# Shaping a helical minibinder against ribosomal protein uL13

The target was uL13, a protein of the large ribosomal subunit of *Clostridium novyi*.

Target sequence: MKSYLAKENEVQRKWYVIDVEGKPLGRAASQVATILRGKNKPTYTPNVDTGDYVIILNAEKVALTGKKLDQKMLRHHSLYPGGLKEISYKKALESKPEFVFQEAVRRMLPQGPLGRKMLKKLKVYRGSEHNQEAQKPEVLELRY

Starting 65-residue minibinder: DNLDYFVETFEDLYEQYYDQGLSSEEAFKRALIEVREKAIEEGKSEDERMNIFIAIMVAVMLENQ

Backbone model:
């Protein structure tokens, strides 16, 4: 008897819209990655993209926060003197806020073609408006 | 991928300079400069170099989480 596994052409996908204004980048990206991977769904199948689409609003206003590093980075100081890291983060966010958010999510997705497929379902907008109205996206609030 | 390569290069250079006794600030500056120079040498455009810079900043930021 064959085991039934989810097949890509049979996956039902939803569209979510998430406002990230003031949300810590890492926490927001982690929750978004979970949705893109489909790990929150009962049909999750490790080598199949079972995830949903995610629209991000207000990427330019995402909060940038830091913590102490693990042992590998013991000498990499999160409180960098003179504010050089903070200035660099601000430059990045001012320049390409959509790419900043996408990159954070990308680092949390699988390497290779599967992860690239998942990342394509992420639509990031720097401001408060998107152009995906035809998809009838559902508003989702991030957990803290 | 290409961005991951440059991020790893940055991290390795930072650790090397920090271990040599440079301050965290100087190690960070030097590693960034060297990655930029390497990207130029490999033919990356200004836009591609900005993406590399952003990838490094995001990696550093997420490691501080």

The site combined a largely nonpolar patch, including target Y89, A92, F99, V100 and A104, with a charged rim of K96, E103, R106 and R107. Binder helix 3 lay along the patch, helix 2 met target Y80 and L84, and helix 1 reached the arginines. All structures and effects on binding were computed, not measured, and reflect a prediction model's assessment of the interface.

Each trial modified the best design so far, the current lead; substitutions carried forward only where stated.

## Helix 3 and its flanking helices

Trial 1 combined E25D and M57I. Binder E25 had hydrogen-bonded to target Y80, while M57 rested on target S88 and Y89. The result was a better predicted binder and became the current lead. D25 had no steady partner, I57 retained Y89, and binder F53 and Q65 gained target A92 and G26, respectively. The less flexible isoleucine may have seated helix 3 better, although neither substitution was tested alone.

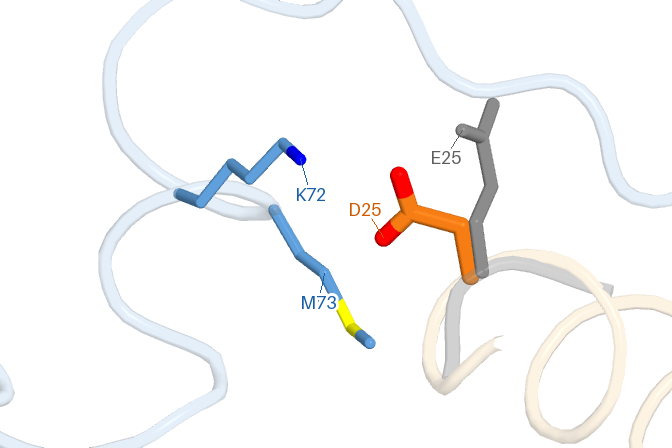
E25D near target K72 and M73, with the old binder overlaid on the new pose (old side chain gray, new orange, target blue). Here and below, any dashes link polar atoms that lie close in one sampled model; a bond that most other predictions lack is treated as absent in the text.

Trial 2 made V7M and A55S, where V7 had grazed target R107 and A55 lay against target E103. The design ranked lower. S55 hydrogen-bonded to E103, but binder D4 lost its salt bridge to R107, possibly a poor exchange.

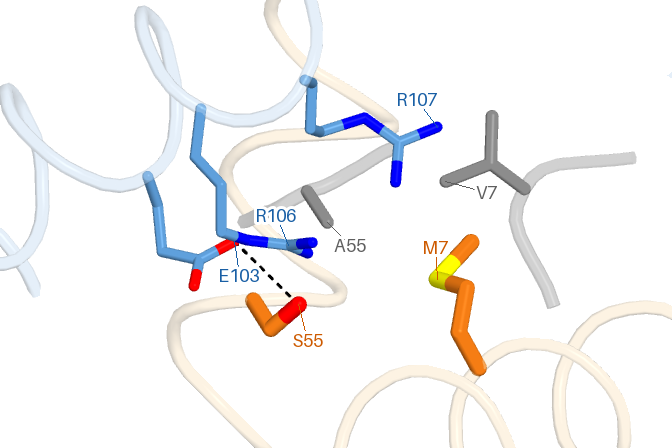
A55S and V7M with target E103, R106 and R107.

In trial 3, I54T replaced a residue nestled among target A92, K96, F99 and V100, and V58I one touching target V100, E103 and A104. The predicted loss was large. The binder could not be placed reliably; threonine may have underfilled one nonpolar site while isoleucine crowded the next.

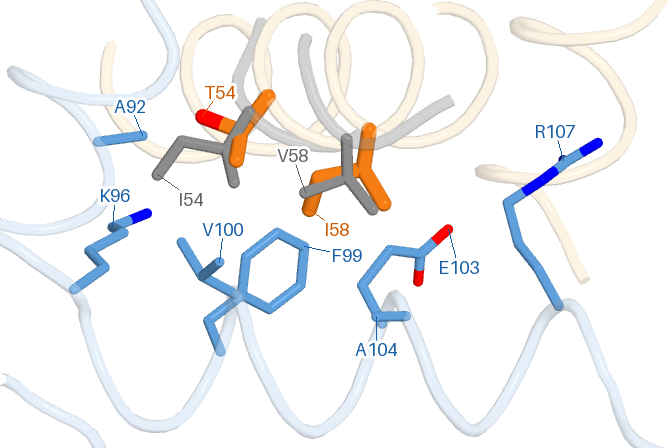
V58I and I54T with target A92, F99, V100 and A104.

Trial 4 introduced F28I and L32I on helix 2, where neither residue then held a steady target contact. The modelled interface deteriorated. Neither isoleucine found a partner, and the binder shifted, separating its F53 from target A92 and its V58 from target V100, which suggests an indirect effect.

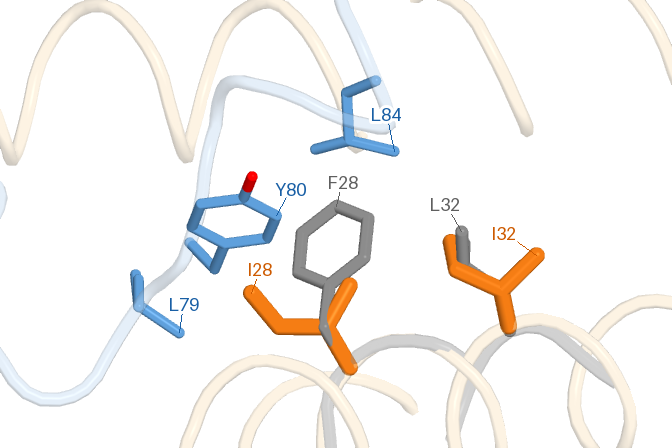
F28I and L32I near target L79, Y80 and L84, with the binders overlaid.

Trial 5 paired M61I with N64D near the end of helix 3. M61 had only brushed target L25 and L64, and N64 target K67 and L69. This brought a predicted gain, and both were kept. In a shifted pose, I61 met target L69, D64 met target G66, and binder L32 and F53 reached target L79. Firmer packing probably replaced glancing contacts.

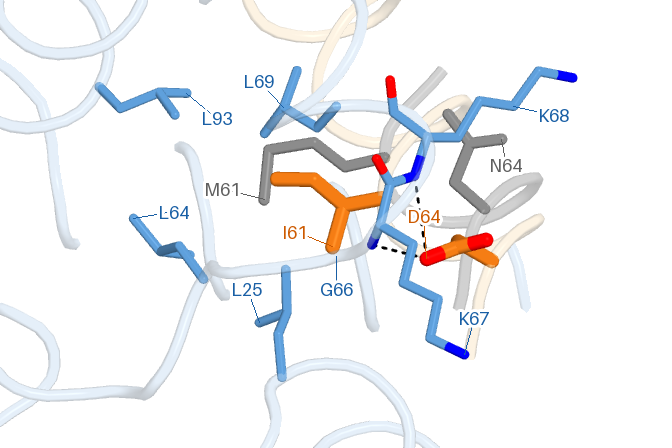
M61I and N64D with target L25, L64, G66 and L69.

## The nonpolar patch and its edges

Trial 6 tested V58H and A59Q. V58 had sat against target V100, E103 and A104, and A59 against target R107. The design ranked far lower. H58 hydrogen-bonded to target Y89 and Q59 to R107, but the binder moved. The new bonds probably could not repay the cost of accommodating larger polar groups.

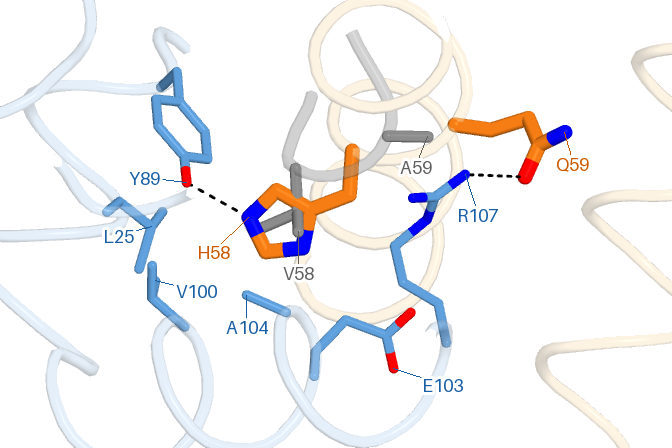
V58H and A59Q with target Y89, V100, A104 and R107.

Trial 7 made D25Q and V60I. D25 had skimmed target K72, R75 and H76, and V60 target L69. Predicted binding was essentially unchanged. Q25 hydrogen-bonded to the backbone of target Q71 and I60 leaned on target K68 and L69, peripheral contacts that apparently added little.

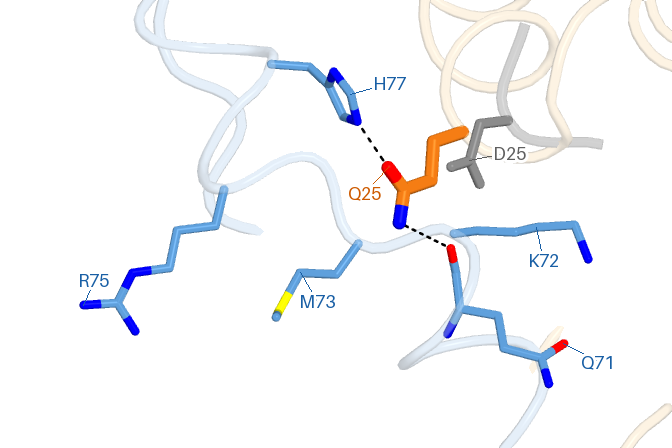
D25Q with target Q71, K72 and R75.

Trial 8 enlarged two neighbours through F53W and I54F. F53 had touched target L79, Y89 and A92, and I54 target A92, L93, K96 and F99. This was a far poorer predicted binder. F54 kept those partners, but W53 held only A92, and binder D47 lost its salt bridge to K96. The added bulk may have disturbed the fit.

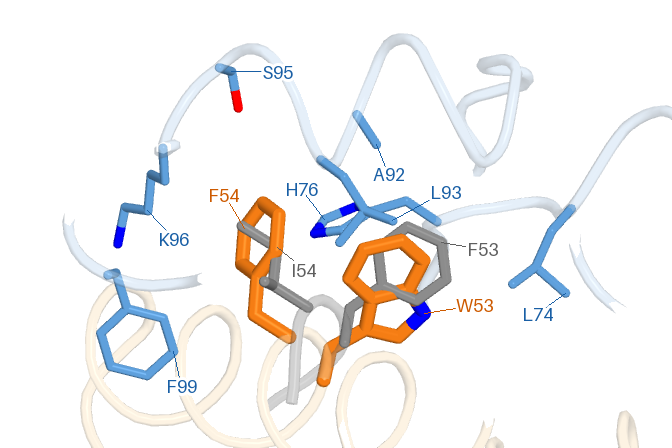
I54F and F53W with target A92, L93, K96 and F99.

Trial 9 trimmed two residues that shared target L79, with L32A and F53L. The ranking stayed about level. L53 retained target Y89, A32 grazed it, and binder F28 gained it, perhaps compensating for the lost packing.

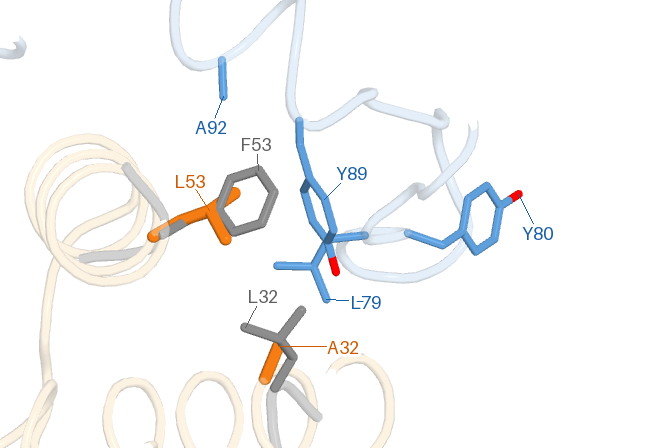
F53L and L32A with target L79, Y89 and A92.

In trial 10, F28N removed a ring from target K72 and M73, while L62M replaced a leucine lying on target A104, R107 and M108. The modelled interface deteriorated sharply. N28 touched target K72 and H76, M62 traded R107 for target G26, and binder F53 lost target L79 and A92. Either substitution could have loosened the nonpolar packing.

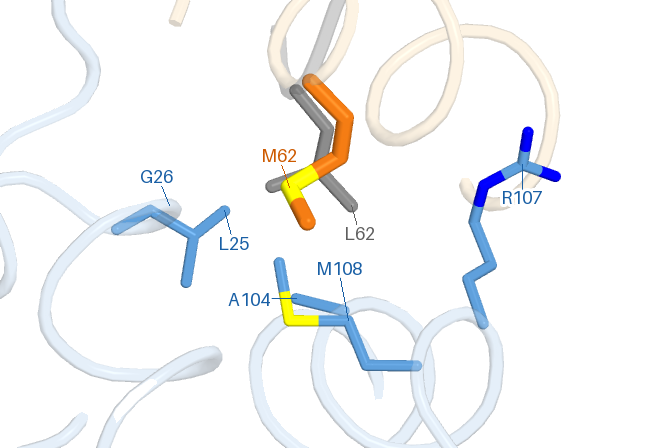
L62M with target G26, A104, R107 and M108.

Trial 11 combined V7I, at a light contact with target R107, and I54T, where isoleucine spanned target A92, L93, K96 and F99. A predicted loss followed. I7 settled against R107, but T54 kept only F99, and binder D47 lost its bridge to K96. Threonine was probably too small and polar for this site.

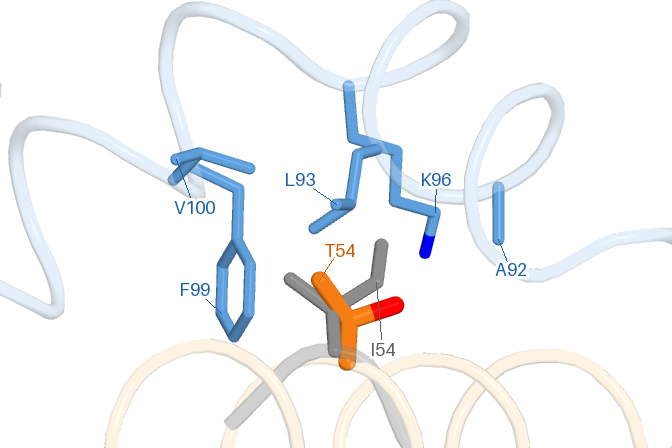
I54T with target A92, L93, K96 and F99.

Trial 12 made V58Q, at the contact with target V100, E103 and A104, and I61V, at the contact with target L69. The variant ranked far lower. No dependable pose emerged, so contacts offer no explanation, though burying an amide against nonpolar residues would plausibly be costly.

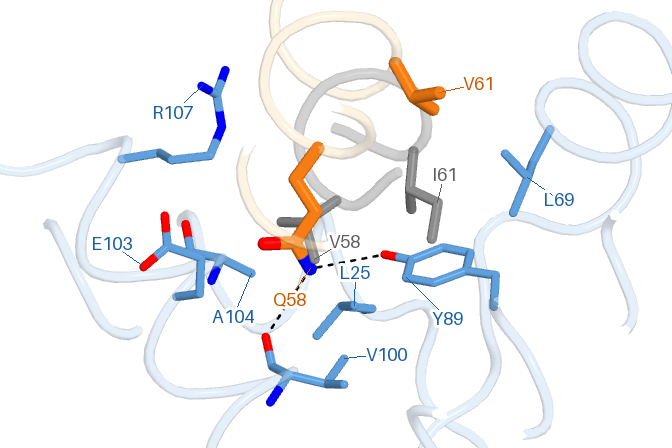
V58Q and I61V with target L69, V100, E103 and A104.

Trial 13 paired F53Y with the reversion D64N. F53 had engaged target L79, Y89 and A92, and D64 target G66. The outcome was a poorer predicted binder. Y53 hydrogen-bonded to the backbone of target I87, N64 merely brushed target L69, and binder I54 and I57 left target L93. The hydroxyl may have drawn helix 3 into a less favorable position.

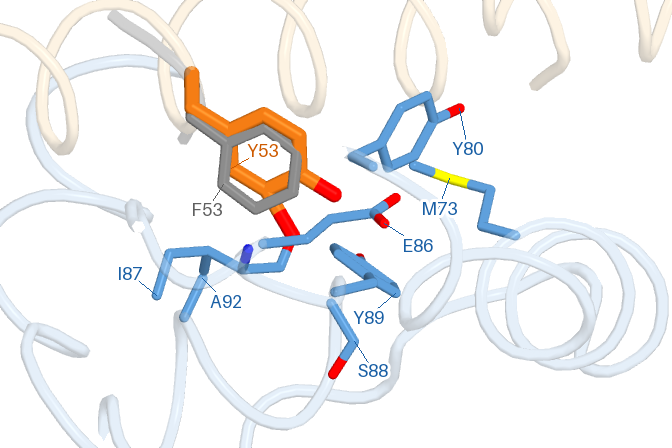
F53Y with target I87, Y89 and A92.

## The loops and the charged rim

Trial 14 introduced K29S, where lysine had lain on target H76, and V60I, where valine had grazed target L69. There was no clear predicted change. S29 made only faint contacts, and I60 pressed against L69. Binder L32 and F53 lost target L79, suggesting that those contacts were dispensable.

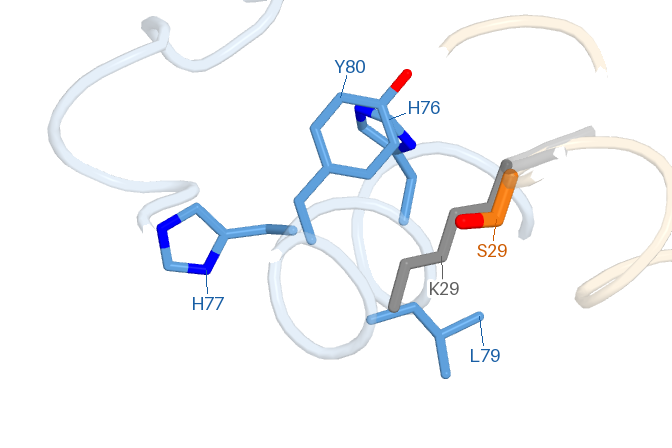
K29S with target H76, L79 and Y80.

Trial 15 tested I57W and L62E. I57 had touched target L69, Y89 and L93, and L62 target A104, R107 and M108. A large predicted loss resulted. The pose shifted, W57 lost L93, and E62 gave up A104 while forming a salt bridge with R107. That charge pair apparently could not offset the disturbed packing.

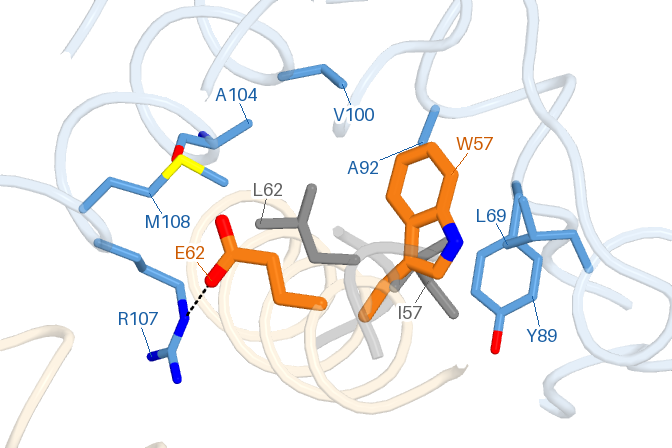
I57W and L62E with target L69, Y89, R107 and M108.

In trial 16, D47W replaced the salt-bridge partner of target K96, and Q65Y a residue hydrogen-bonded to the backbone of target G26. The design ranked lower. W47 lay along K96, and Y65 along target G26, R27 and S30. Aromatic packing here seemed a poor substitute for specific polar bonds.

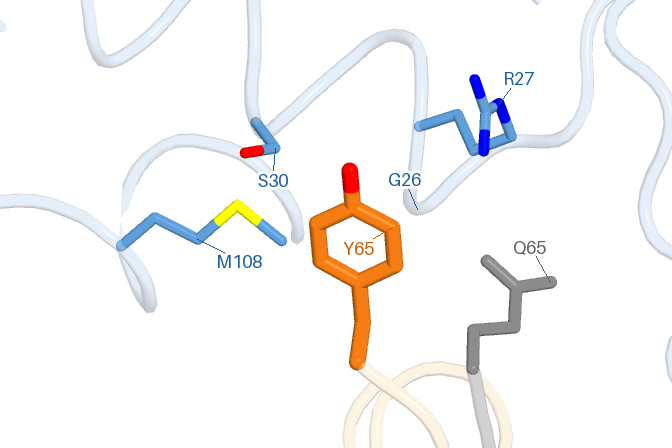
Q65Y near target G26, R27 and S30, with the binders overlaid.

Trial 17 combined D25N, in loose contact with target K72, R75 and H76, and L62S, where leucine covered target A104, R107 and M108. The modelled interface deteriorated. The binder shifted, leaving N25 just skimming K72 and S62 just skimming R107. Losing the leucine's nonpolar surface was the likelier cause.

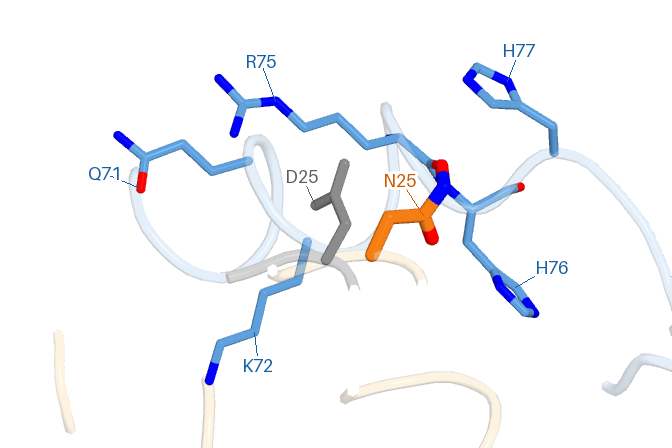
D25N with target K72, R75 and H76.

Trial 18 made R36D on helix 2 and E63A on helix 3. R36 had rested on target Y80 and L84, whereas E63 had no steady partner. The design ranked higher and became the current lead. D36 made no lasting contact and A63 only grazed Y80, but the binder repositioned: its F10 and Y14 packed against Y80, and Y14 hydrogen-bonded to the backbone of target L79. Removing long charged side chains may have let this loop meet helix 1.

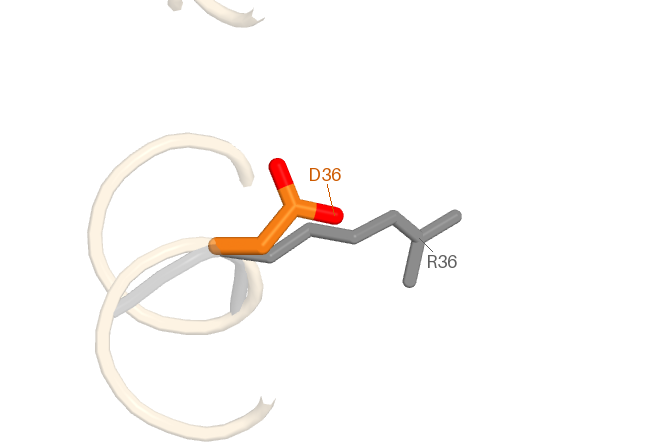
R36D with the binders overlaid and no target residue near enough to draw.

Trial 19 paired K29R and A59V, at contacts with target L84 and R107, respectively. This produced a predicted loss. R29 moved to target Y80, while V59 stayed on R107. The contacts do not clearly explain the result.

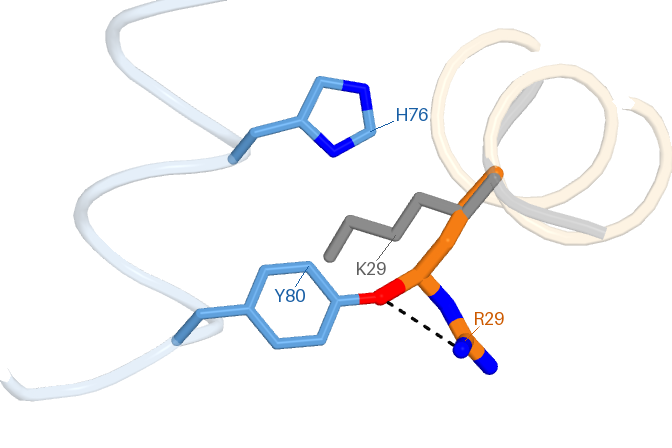
K29R near target H76 and Y80, with the binders overlaid.

## The interface as a whole

The best design came from trial 18. It carried E25D, R36D, M57I, M61I, E63A and N64D, and was a far better predicted binder than the start, with a confidently modelled interface.

Final sequence: DNLDYFVETFEDLYEQYYDQGLSSDEAFKRALIEVDEKAIEEGKSEDERMNIFIAIIVAVILADQ

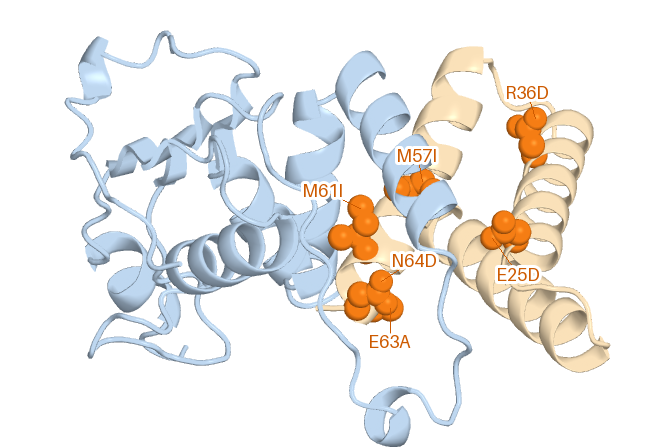
The final complex, with the target pale blue, the binder pale orange and side chains differing from the start as orange spheres.

The predictions favor a helix bearing moderately sized aliphatic side chains: binder I54 against target A92, F99 and V100, V58 against target V100 and A104, and L62 against target A104, R107 and M108. Isoleucines at binder positions 57 and 61 extended this stripe over target Y89, with alanines at 55 and 59 alongside. Position 53 accommodated phenylalanine or, together with L32A, leucine.

Around the stripe, the predictions favor acidic residues facing the target's basic ones: binder D4 with R106 and R107, D47 with K96, and D64 with K85. The binder's aromatic F10, Y14 and F28 gathered around target Y80.

Because substitutions came in pairs, individual roles remain inferences. Still, every trial that altered binder position 54, 58 or 62 ranked lower, even with conservative replacements. The predictions argue against extra bulk or polarity along this stripe, even where it offers a new hydrogen bond or salt bridge.